The target is a probable oligoribonuclease from a fly of the melanogaster group. The site combines a stretch of strand, a neighbouring helix and nearby loops, and the binder is a nanobody. All structures and binding outcomes here are computer predictions, not measurements.

Target sequence: MSTDIVWIDMDNSGSDPETDLILNFACFITDKDGNIKSVGPYFAINHPEEKFYKSGSFQMSVARELGVLDRCRNSSVKPEQAEDLMLNYLKNNVPRKACPIAGPFIHIDRVFIKKHMPSVDDYLNHDFVHLINFPNASLAMILFFNEKC

Starting nanobody: QVKLEESGGGSVQTGGSLRLTCAASGRTISNLVVGWFRQAPGKEREFVSGISFDGRNTGYADSVKGRFTISRDNAKNTVDLQMNSLKPEDTAIYYCAAGYIESPSYLEPFAAYWGQGTQVTVSS

In silico complex, binder last:
């Protein structure tokens, strides 16, 4: 088992992995103390327009207001390319099934990954870091995204 | 692990040409956005050019448009910057960067890999 942590965050079109989409993806890797070791993926996913039309969720309303949908529409990354991009990042930076995952909504995000990016799910460790038990890691995520965005 | 190495730098007179190459070792960069940045002494690092993974989206800083051309060869795992009509203000260390992103505009904050740099000097 590696001591490195894979940090994942995403925006989704809703809360139901069977019917909702992953809209964007952000990922980075830290050591056990929260020091950034690798800057990873940061992309929106270009879904067919009709898939956005089917969702009226609160998450979709927020995504529209924050410009996430426009970013999706302008993205060169298609859904199948998004899975490959993420898998290739992980393969280049962590051993298979070695690192736990973390993130602010990691339980929900993992279910979306399992449904929509099965090769990524298969590569990841099944364990996750509970943010309450690793407060330096929570701070690292906040600082990373504040610095980048 | 991906390592980026720049080559093709050197000295040239005003109006000359150079071709920079960013070569990746260890693993492919064929699915990454790649770009070039430069830093002159005492100045901030600035974007020069970038290219999407499929080569269809390219970007250039206004100061280099029409003079520089970015291209990629995924079979060779390289990205080239052809620099024509060079000026003294093009003198800088040139860096290659690559990221798991959708657009060259995100390279600076989200590049996963940076090269060590290669010097370009343009004399009068």
């Amino acid at each position: 088992m590696s001591t490195d942590i894979v940090w994942i965050d995403m925006d989704n079109s809703g809360s139901d992995p069977e019917t909702d989409l992953i809209l964007n993806f952000a990922c980075f890797i830290t050591d056990k103390d929260g020091n950034i070791k690798s800057v990873g993926p940061y992309f929106a996913i270009n879904h067919p327009e009709e898939k956005f039309y089917k969702s009226g969720s609160f998450q979709m309303s927020v995504a529209r207001e924050l410009g996430v949908l426009d970013r999706c529409r302008n993205s060169s990354v298609k859904p199948e390319q998004a899975e490959d991009l993420m898998l290739n990042y992980l393969k280049n930076n962590v051993p298979r099934k070695a690192c736990p995952i973390a993130g602010p909504f990691i339980h929900i995000d993992r279910v979306f990954i399992k449904k929509h990016m099965p090769s990524v799910d298969d590569y990841l460790n099944h364990d996750f870091v509970h943010l309450i038990n690793f407060p330096n890691a929570s701070l690292a995520m906040i600082l990373f995204f504040n610095e980048k965005c | 692990q991906v390592k980026l190495e720049e080559s093709g730098g050197g000295s040239v007179q005003t109006g000359g040409s150079l071709r920079l190459t960013c070569a990746a070792s260890g693993r492919t960069i064929s699915n990454l956005v790649v770009g070039w940045f430069r830093q002159a002494p005492g100045k901030e690092r600035e974007f020069v050019s970038g290219i999407s993974f499929d080569g269809r989206n390219t970007g250039y800083a206004d100061s280099v448009k029409g003079r520089f051309t970015i291209s990629r060869d995924n079979a060779k795992n390289t990205v080239d910057l052809q620099m024509n009509s060079l000026k003294p203000e093009d003198t800088a260390i040139y860096y290659c960067a690559a990221g798991y992103i959708e657009s060259p505009s995100y390279l600076e904050p989200f590049a996963a890999y940076w090269g060590q740099g290669t010097q370009v000097t343009v004399s009068s």

Numbering runs sequentially along each chain, without an antibody scheme. Initially, the binder's CDR3 loop makes most contacts: Tyr100 lies between the target's strand and helix, while Ile101, Tyr106 and Phe110 gather around target Tyr42. Each candidate is compared with the template, the best design so far. Mutations are always in the binder.

What happens on changing isoleucine 101 to aspartate and tyrosine 113 to phenylalanine? Computed binding drops sharply, and the model finds no reliable pose. Ile101 rests against target Tyr42, where a charge may be unwelcome, while Tyr113 only grazes target Asn92 and Asn93. The two effects cannot be separated.

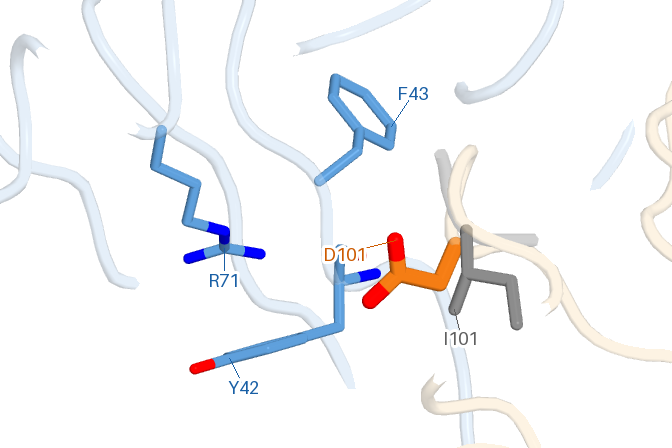
Isoleucine 101 to aspartate, laid onto the template's pose near target Tyr42, Phe43 and Arg71, with the old side chain gray, the new orange and target residues blue. In every panel, a dashed line is a polar contact in that particular model; some don't hold up in repeat predictions, and the text doesn't count them.

How about alanine 112 to methionine alone? The modelled interaction gets much weaker, with no dependable placement. Ala112 just brushes target Val39, and there may be too little room for a long side chain.

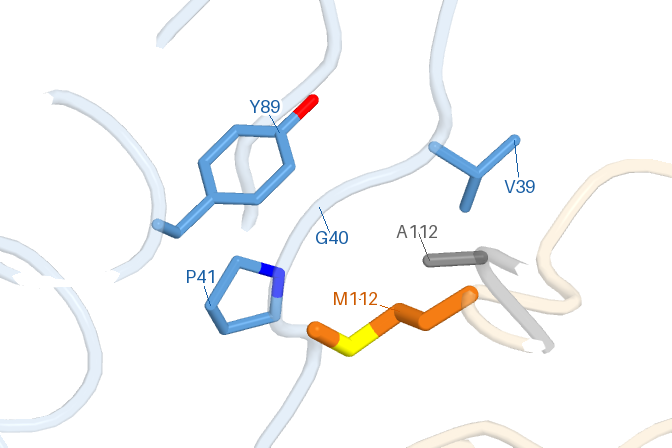
Alanine 112 to methionine, with target Val39, Pro41 and Tyr89.

What follows from asparagine 31 to arginine, tyrosine 100 to glycine and isoleucine 101 to leucine? Computed binding falls steeply, leaving the pose uncertain. In the template, Asn31 touches target Leu85, and Tyr100 packs against target Pro41, Leu85, Asn88 and Tyr89. Removing that ring is a plausible cause, though the other mutations may contribute.

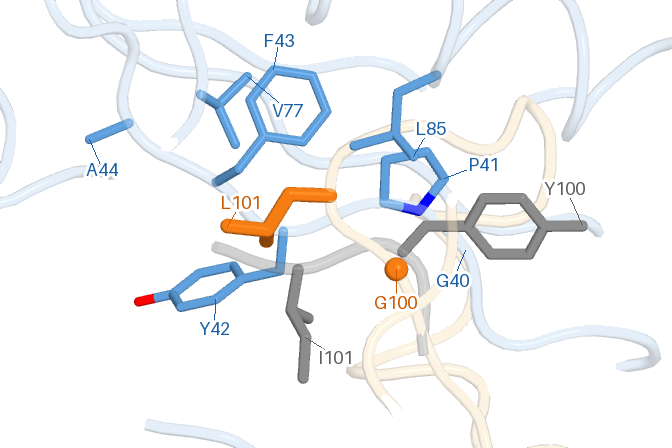
Tyrosine 100 to glycine and isoleucine 101 to leucine, laid onto the template's pose near target Pro41, Tyr42 and Leu85.

And isoleucine 101 to glycine with tyrosine 106 to glycine? The modelled interaction weakens greatly, and no convincing pose emerges. Both original side chains cover target Tyr42, and Tyr106 also hydrogen-bonds to target Arg71. Glycines remove that surface and probably loosen the loop.

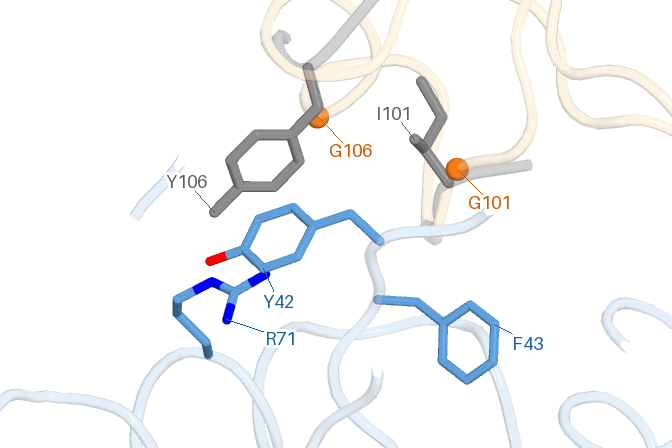
Isoleucine 101 and tyrosine 106 to glycine, with target Tyr42 and Arg71.

What do tyrosine 100 to tryptophan and proline 109 to glutamate do? Computed binding goes far down, without a trustworthy pose. Tryptophan lacks the hydroxyl of Tyr100, a residue that hydrogen-bonds to target Asn92. Glutamate replaces a rigid proline lying against target Lys148. Either could matter.

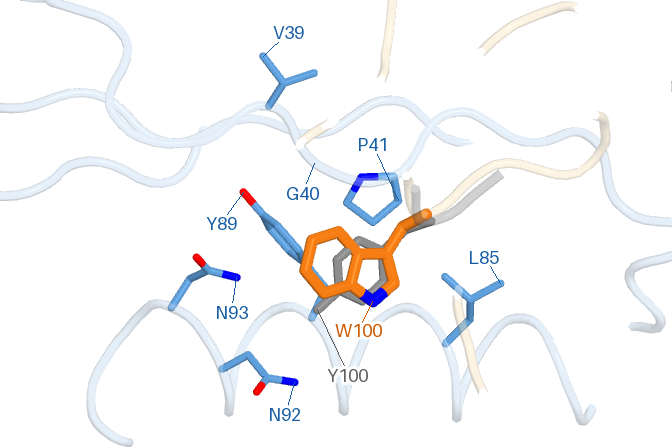
Tyrosine 100 to tryptophan, with target Pro41, Tyr89 and Asn92.

What about asparagine 31 to isoleucine, glutamate 102 to aspartate and proline 109 to tryptophan? Computed binding goes up, and this candidate becomes the template. Ile31 extends the packing from target Leu85 to Asn88. The shorter Asp102 keeps the salt bridge to target Arg71 and adds hydrogen bonds to target Ser75 and the Ala44 backbone. Trp109 lies against target Glu147 and Lys148, and Tyr100 gains a hydrogen bond to target Asn88. The credit belongs to the set.

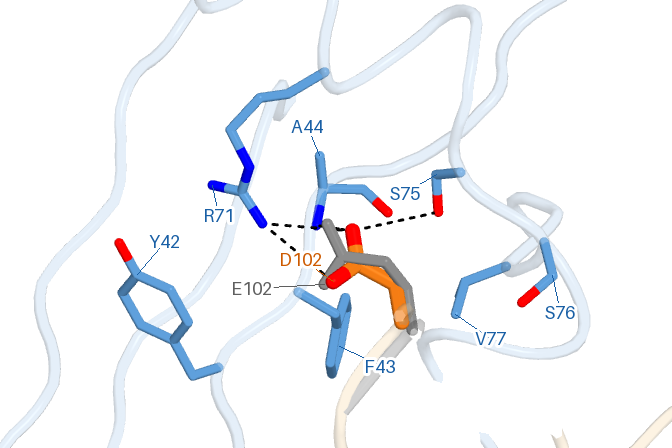
Glutamate 102 to aspartate, with target Ala44, Arg71 and Ser75.

How does aspartate 102 to serine with tryptophan 109 to serine fare? The modelled interaction becomes far weaker, and its geometry is unresolved. Serine cannot supply a salt bridge to target Arg71 or a broad surface against target Lys148, so either loss could be responsible.

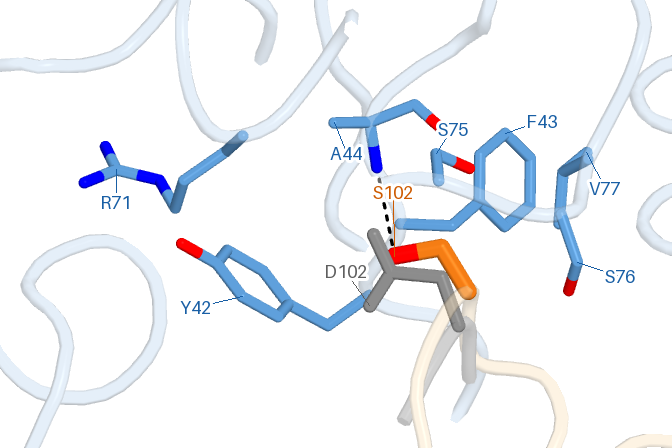
Aspartate 102 to serine, with target Ala44, Arg71 and Ser75.

What comes of phenylalanine 110 to isoleucine? Computed binding falls a long way. Phe110 reaches target Tyr42, Phe144, Lys148 and Cys149, whereas isoleucine touches only Val39 and Tyr42. Being hydrophobic seems insufficient: a flat ring probably bridges better from the strand to the target's C-terminal end.

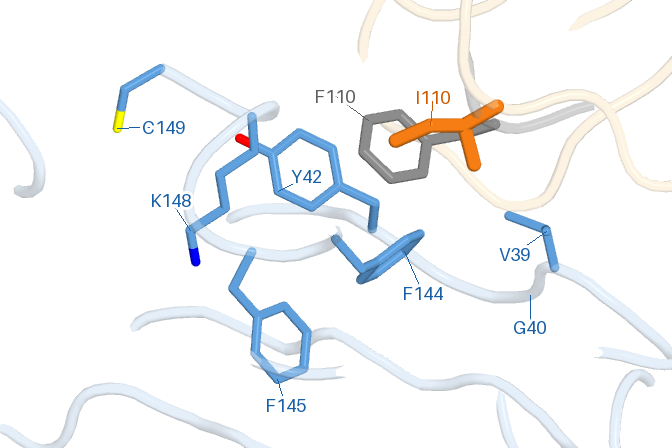
Phenylalanine 110 to isoleucine, with target Val39, Tyr42, Phe144 and Lys148.

What if the mutations are isoleucine 101 to valine and alanine 112 to threonine? The modelled interaction gets stronger, so both enter the template. Valine preserves the contact with target Tyr42. Threonine packs against target Val39 and Tyr89 and hydrogen-bonds to the Val39 backbone, while binder Phe53 loses touch with target Val77. A compact polar side chain may fit where methionine does not, although valine's share is unknown.

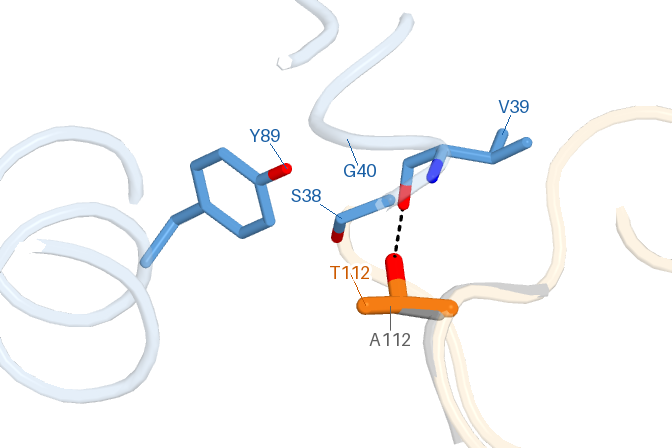
Alanine 112 to threonine, with target Val39 and Tyr89.

Where do tryptophan 109 to tyrosine, alanine 111 to tryptophan and tyrosine 113 to leucine lead? Computed binding goes down heavily, with no credible pose. Trp109 leans on target Lys148, Ala111 skims target Val39, and Tyr113 now hydrogen-bonds to target Asn93. Crowding at 111 or losing that bond could each contribute.

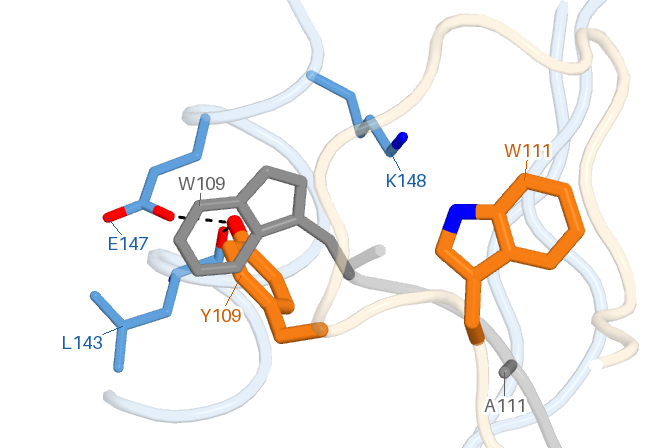
Tryptophan 109 to tyrosine and alanine 111 to tryptophan, with target Leu143, Glu147 and Lys148.

What about arginine 27 to serine with tyrosine 100 to leucine? The modelled interaction weakens. Ser27 gives up arginine's hydrogen bond to target Asn92. Leu100 retains target Pro41, Tyr89 and the backbone pairing with Tyr42, but loses Leu85, Asn88 and Asn92. Binder Ile31 also leaves the helix, although Leu32 picks up target Leu85. The thinner helix contact may explain the decline.

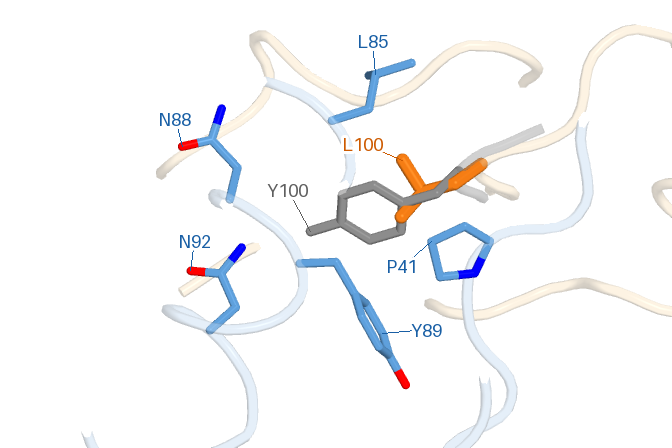
Tyrosine 100 to leucine, with target Pro41, Leu85, Asn88 and Tyr89.

What is the effect of phenylalanine 53 to arginine, in CDR2? Computed binding stays about level, and the template keeps phenylalanine. Packing against target Ser76 and Gln81 gives way to hydrogen bonds with Gln81 and the Ser76 backbone. This polar patch apparently accepts either kind of contact.

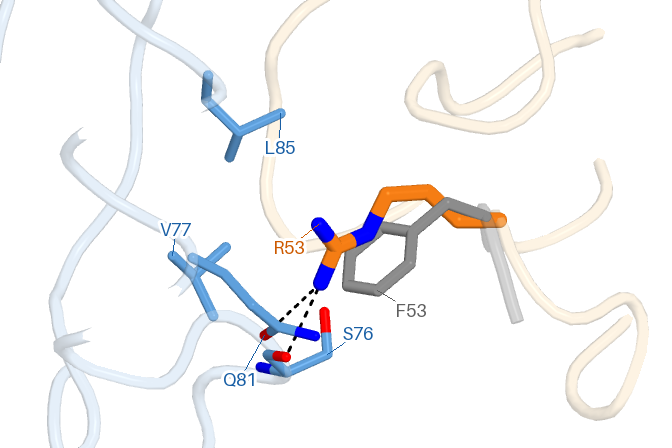
Phenylalanine 53 to arginine, with target Ser76, Val77 and Gln81.

How do isoleucine 31 to serine, tyrosine 100 to proline and aspartate 102 to phenylalanine play out? Computed binding plunges, and the model cannot place the binder reliably. Serine offers target Leu85 less surface, proline lacks the backbone NH used in strand pairing, and phenylalanine has no charge for target Arg71. No single cause is isolated.

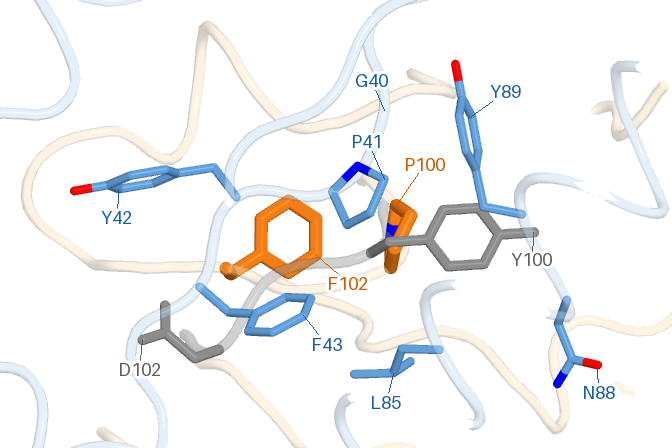
Tyrosine 100 to proline and aspartate 102 to phenylalanine, with target Pro41, Tyr42 and Phe43.

And tyrosine 100 to tryptophan by itself? The modelled interaction is much weaker. Tryptophan keeps the same packing partners and backbone pairing but loses the hydrogen bonds to target Asn88 and Asn92. Binder Thr112 also parts from target Tyr89, and Tyr113 from Asn93, suggesting that the larger ring disturbs its neighbours.

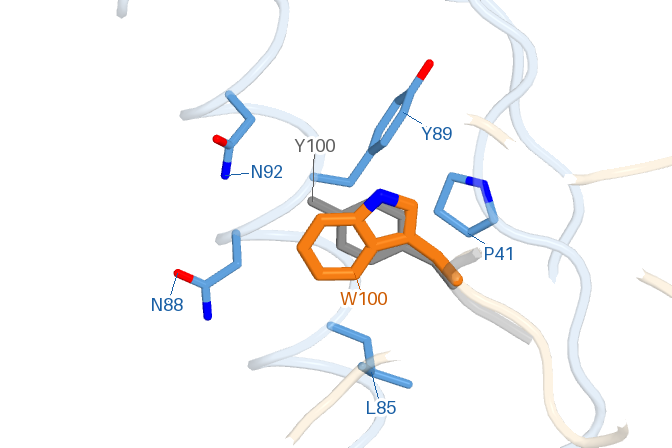
Tyrosine 100 to tryptophan, with target Pro41, Asn88, Tyr89 and Asn92.

What results from phenylalanine 110 to tryptophan with tyrosine 113 to threonine? Computed binding goes down. Trp110 adds contacts with target Ala26 and Phe145, but Thr113 loses the bond to target Asn93. Binder Val101 slips off target Tyr42, and Thr112 stops packing on Val39. Extra contact in one place may cost the loop its fit elsewhere.

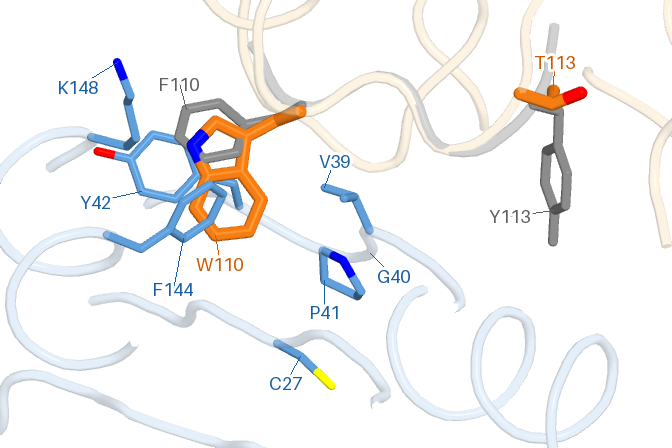
Phenylalanine 110 to tryptophan and tyrosine 113 to threonine, with target Val39, Tyr42 and Phe144.

What does arginine 27 to valine do, in CDR1? Computed binding rises, making this candidate the template. Valine only grazes target Asn88 and Asn92. Hydrogen bonds to Asn92 from binder positions 27 and 100 disappear, while framework Val2 settles against it. The contacts do not clearly explain the gain, but those bonds appear dispensable.

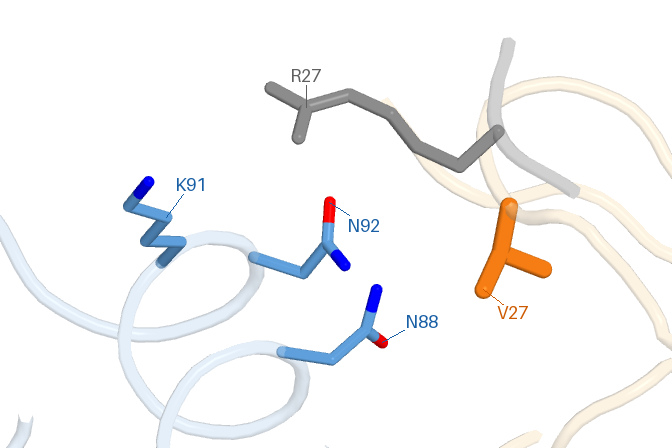
Arginine 27 to valine, with target Asn88, Lys91 and Asn92.

What happens with phenylalanine 53 to asparagine, tyrosine 100 to tryptophan and tyrosine 113 to phenylalanine? The modelled interaction weakens markedly. Asn53 trades packing on target Ser76, Val77 and Gln81 for a hydrogen bond to Ser76, and Phe113 cannot bond to target Asn93. Binder Val101, Asp102 and Phe110 also shed contacts. Trp100 does hydrogen-bond to target Asn88 here, so keeping that bond is not enough to rescue the combination.

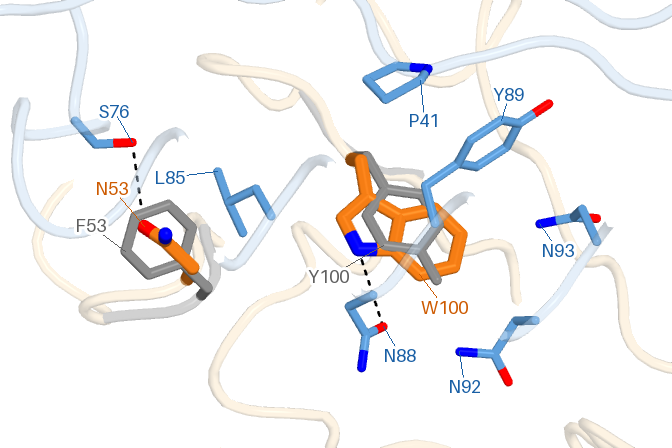
Tyrosine 100 to tryptophan and phenylalanine 53 to asparagine, with target Ser76, Asn88 and Tyr89.

The best design is the template carrying Val27, Ile31, Val101, Asp102, Trp109 and Thr112. Its computed binding is far stronger than the starting nanobody's, and its interface is predicted with confidence.

Final sequence: QVKLEESGGGSVQTGGSLRLTCAASGVTISILVVGWFRQAPGKEREFVSGISFDGRNTGYADSVKGRFTISRDNAKNTVDLQMNSLKPEDTAIYYCAAGYVDSPSYLEWFATYWGQGTQVTVSS

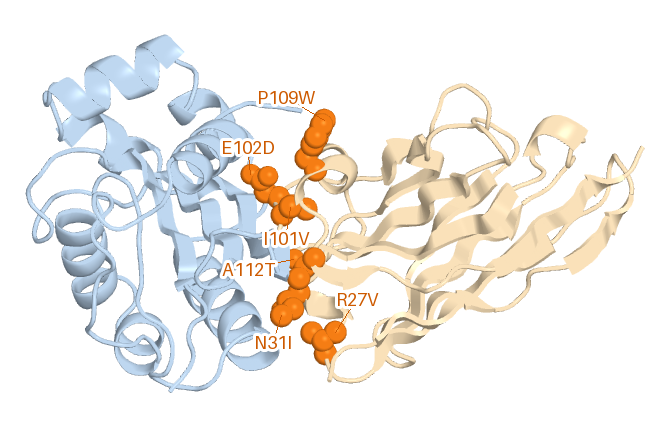
The final complex, with the target pale blue, the binder pale orange and side chains that differ from the start as orange spheres.

The predictions favor a CDR3 that pairs with the target's strand and seats Tyr100 among target Pro41, Leu85, Asn88 and Tyr89. Around target Tyr42, they favor a small branched hydrophobic residue at 101, tyrosine at 106 and phenylalanine at 110. Aspartate at 102 suits target Arg71, threonine at 112 suits Val39, and tyrosine at 113 reaches Asn93, though these preferences come from combined mutations. Outside CDR3, they favor valine over arginine at 27, with isoleucine at 31 against the helix and either phenylalanine or arginine at 53. The clearest things to avoid are tryptophan at 100, isoleucine at 110 and methionine at 112. Every candidate that replaces Tyr100 or removes the acid at 102 has weaker computed binding.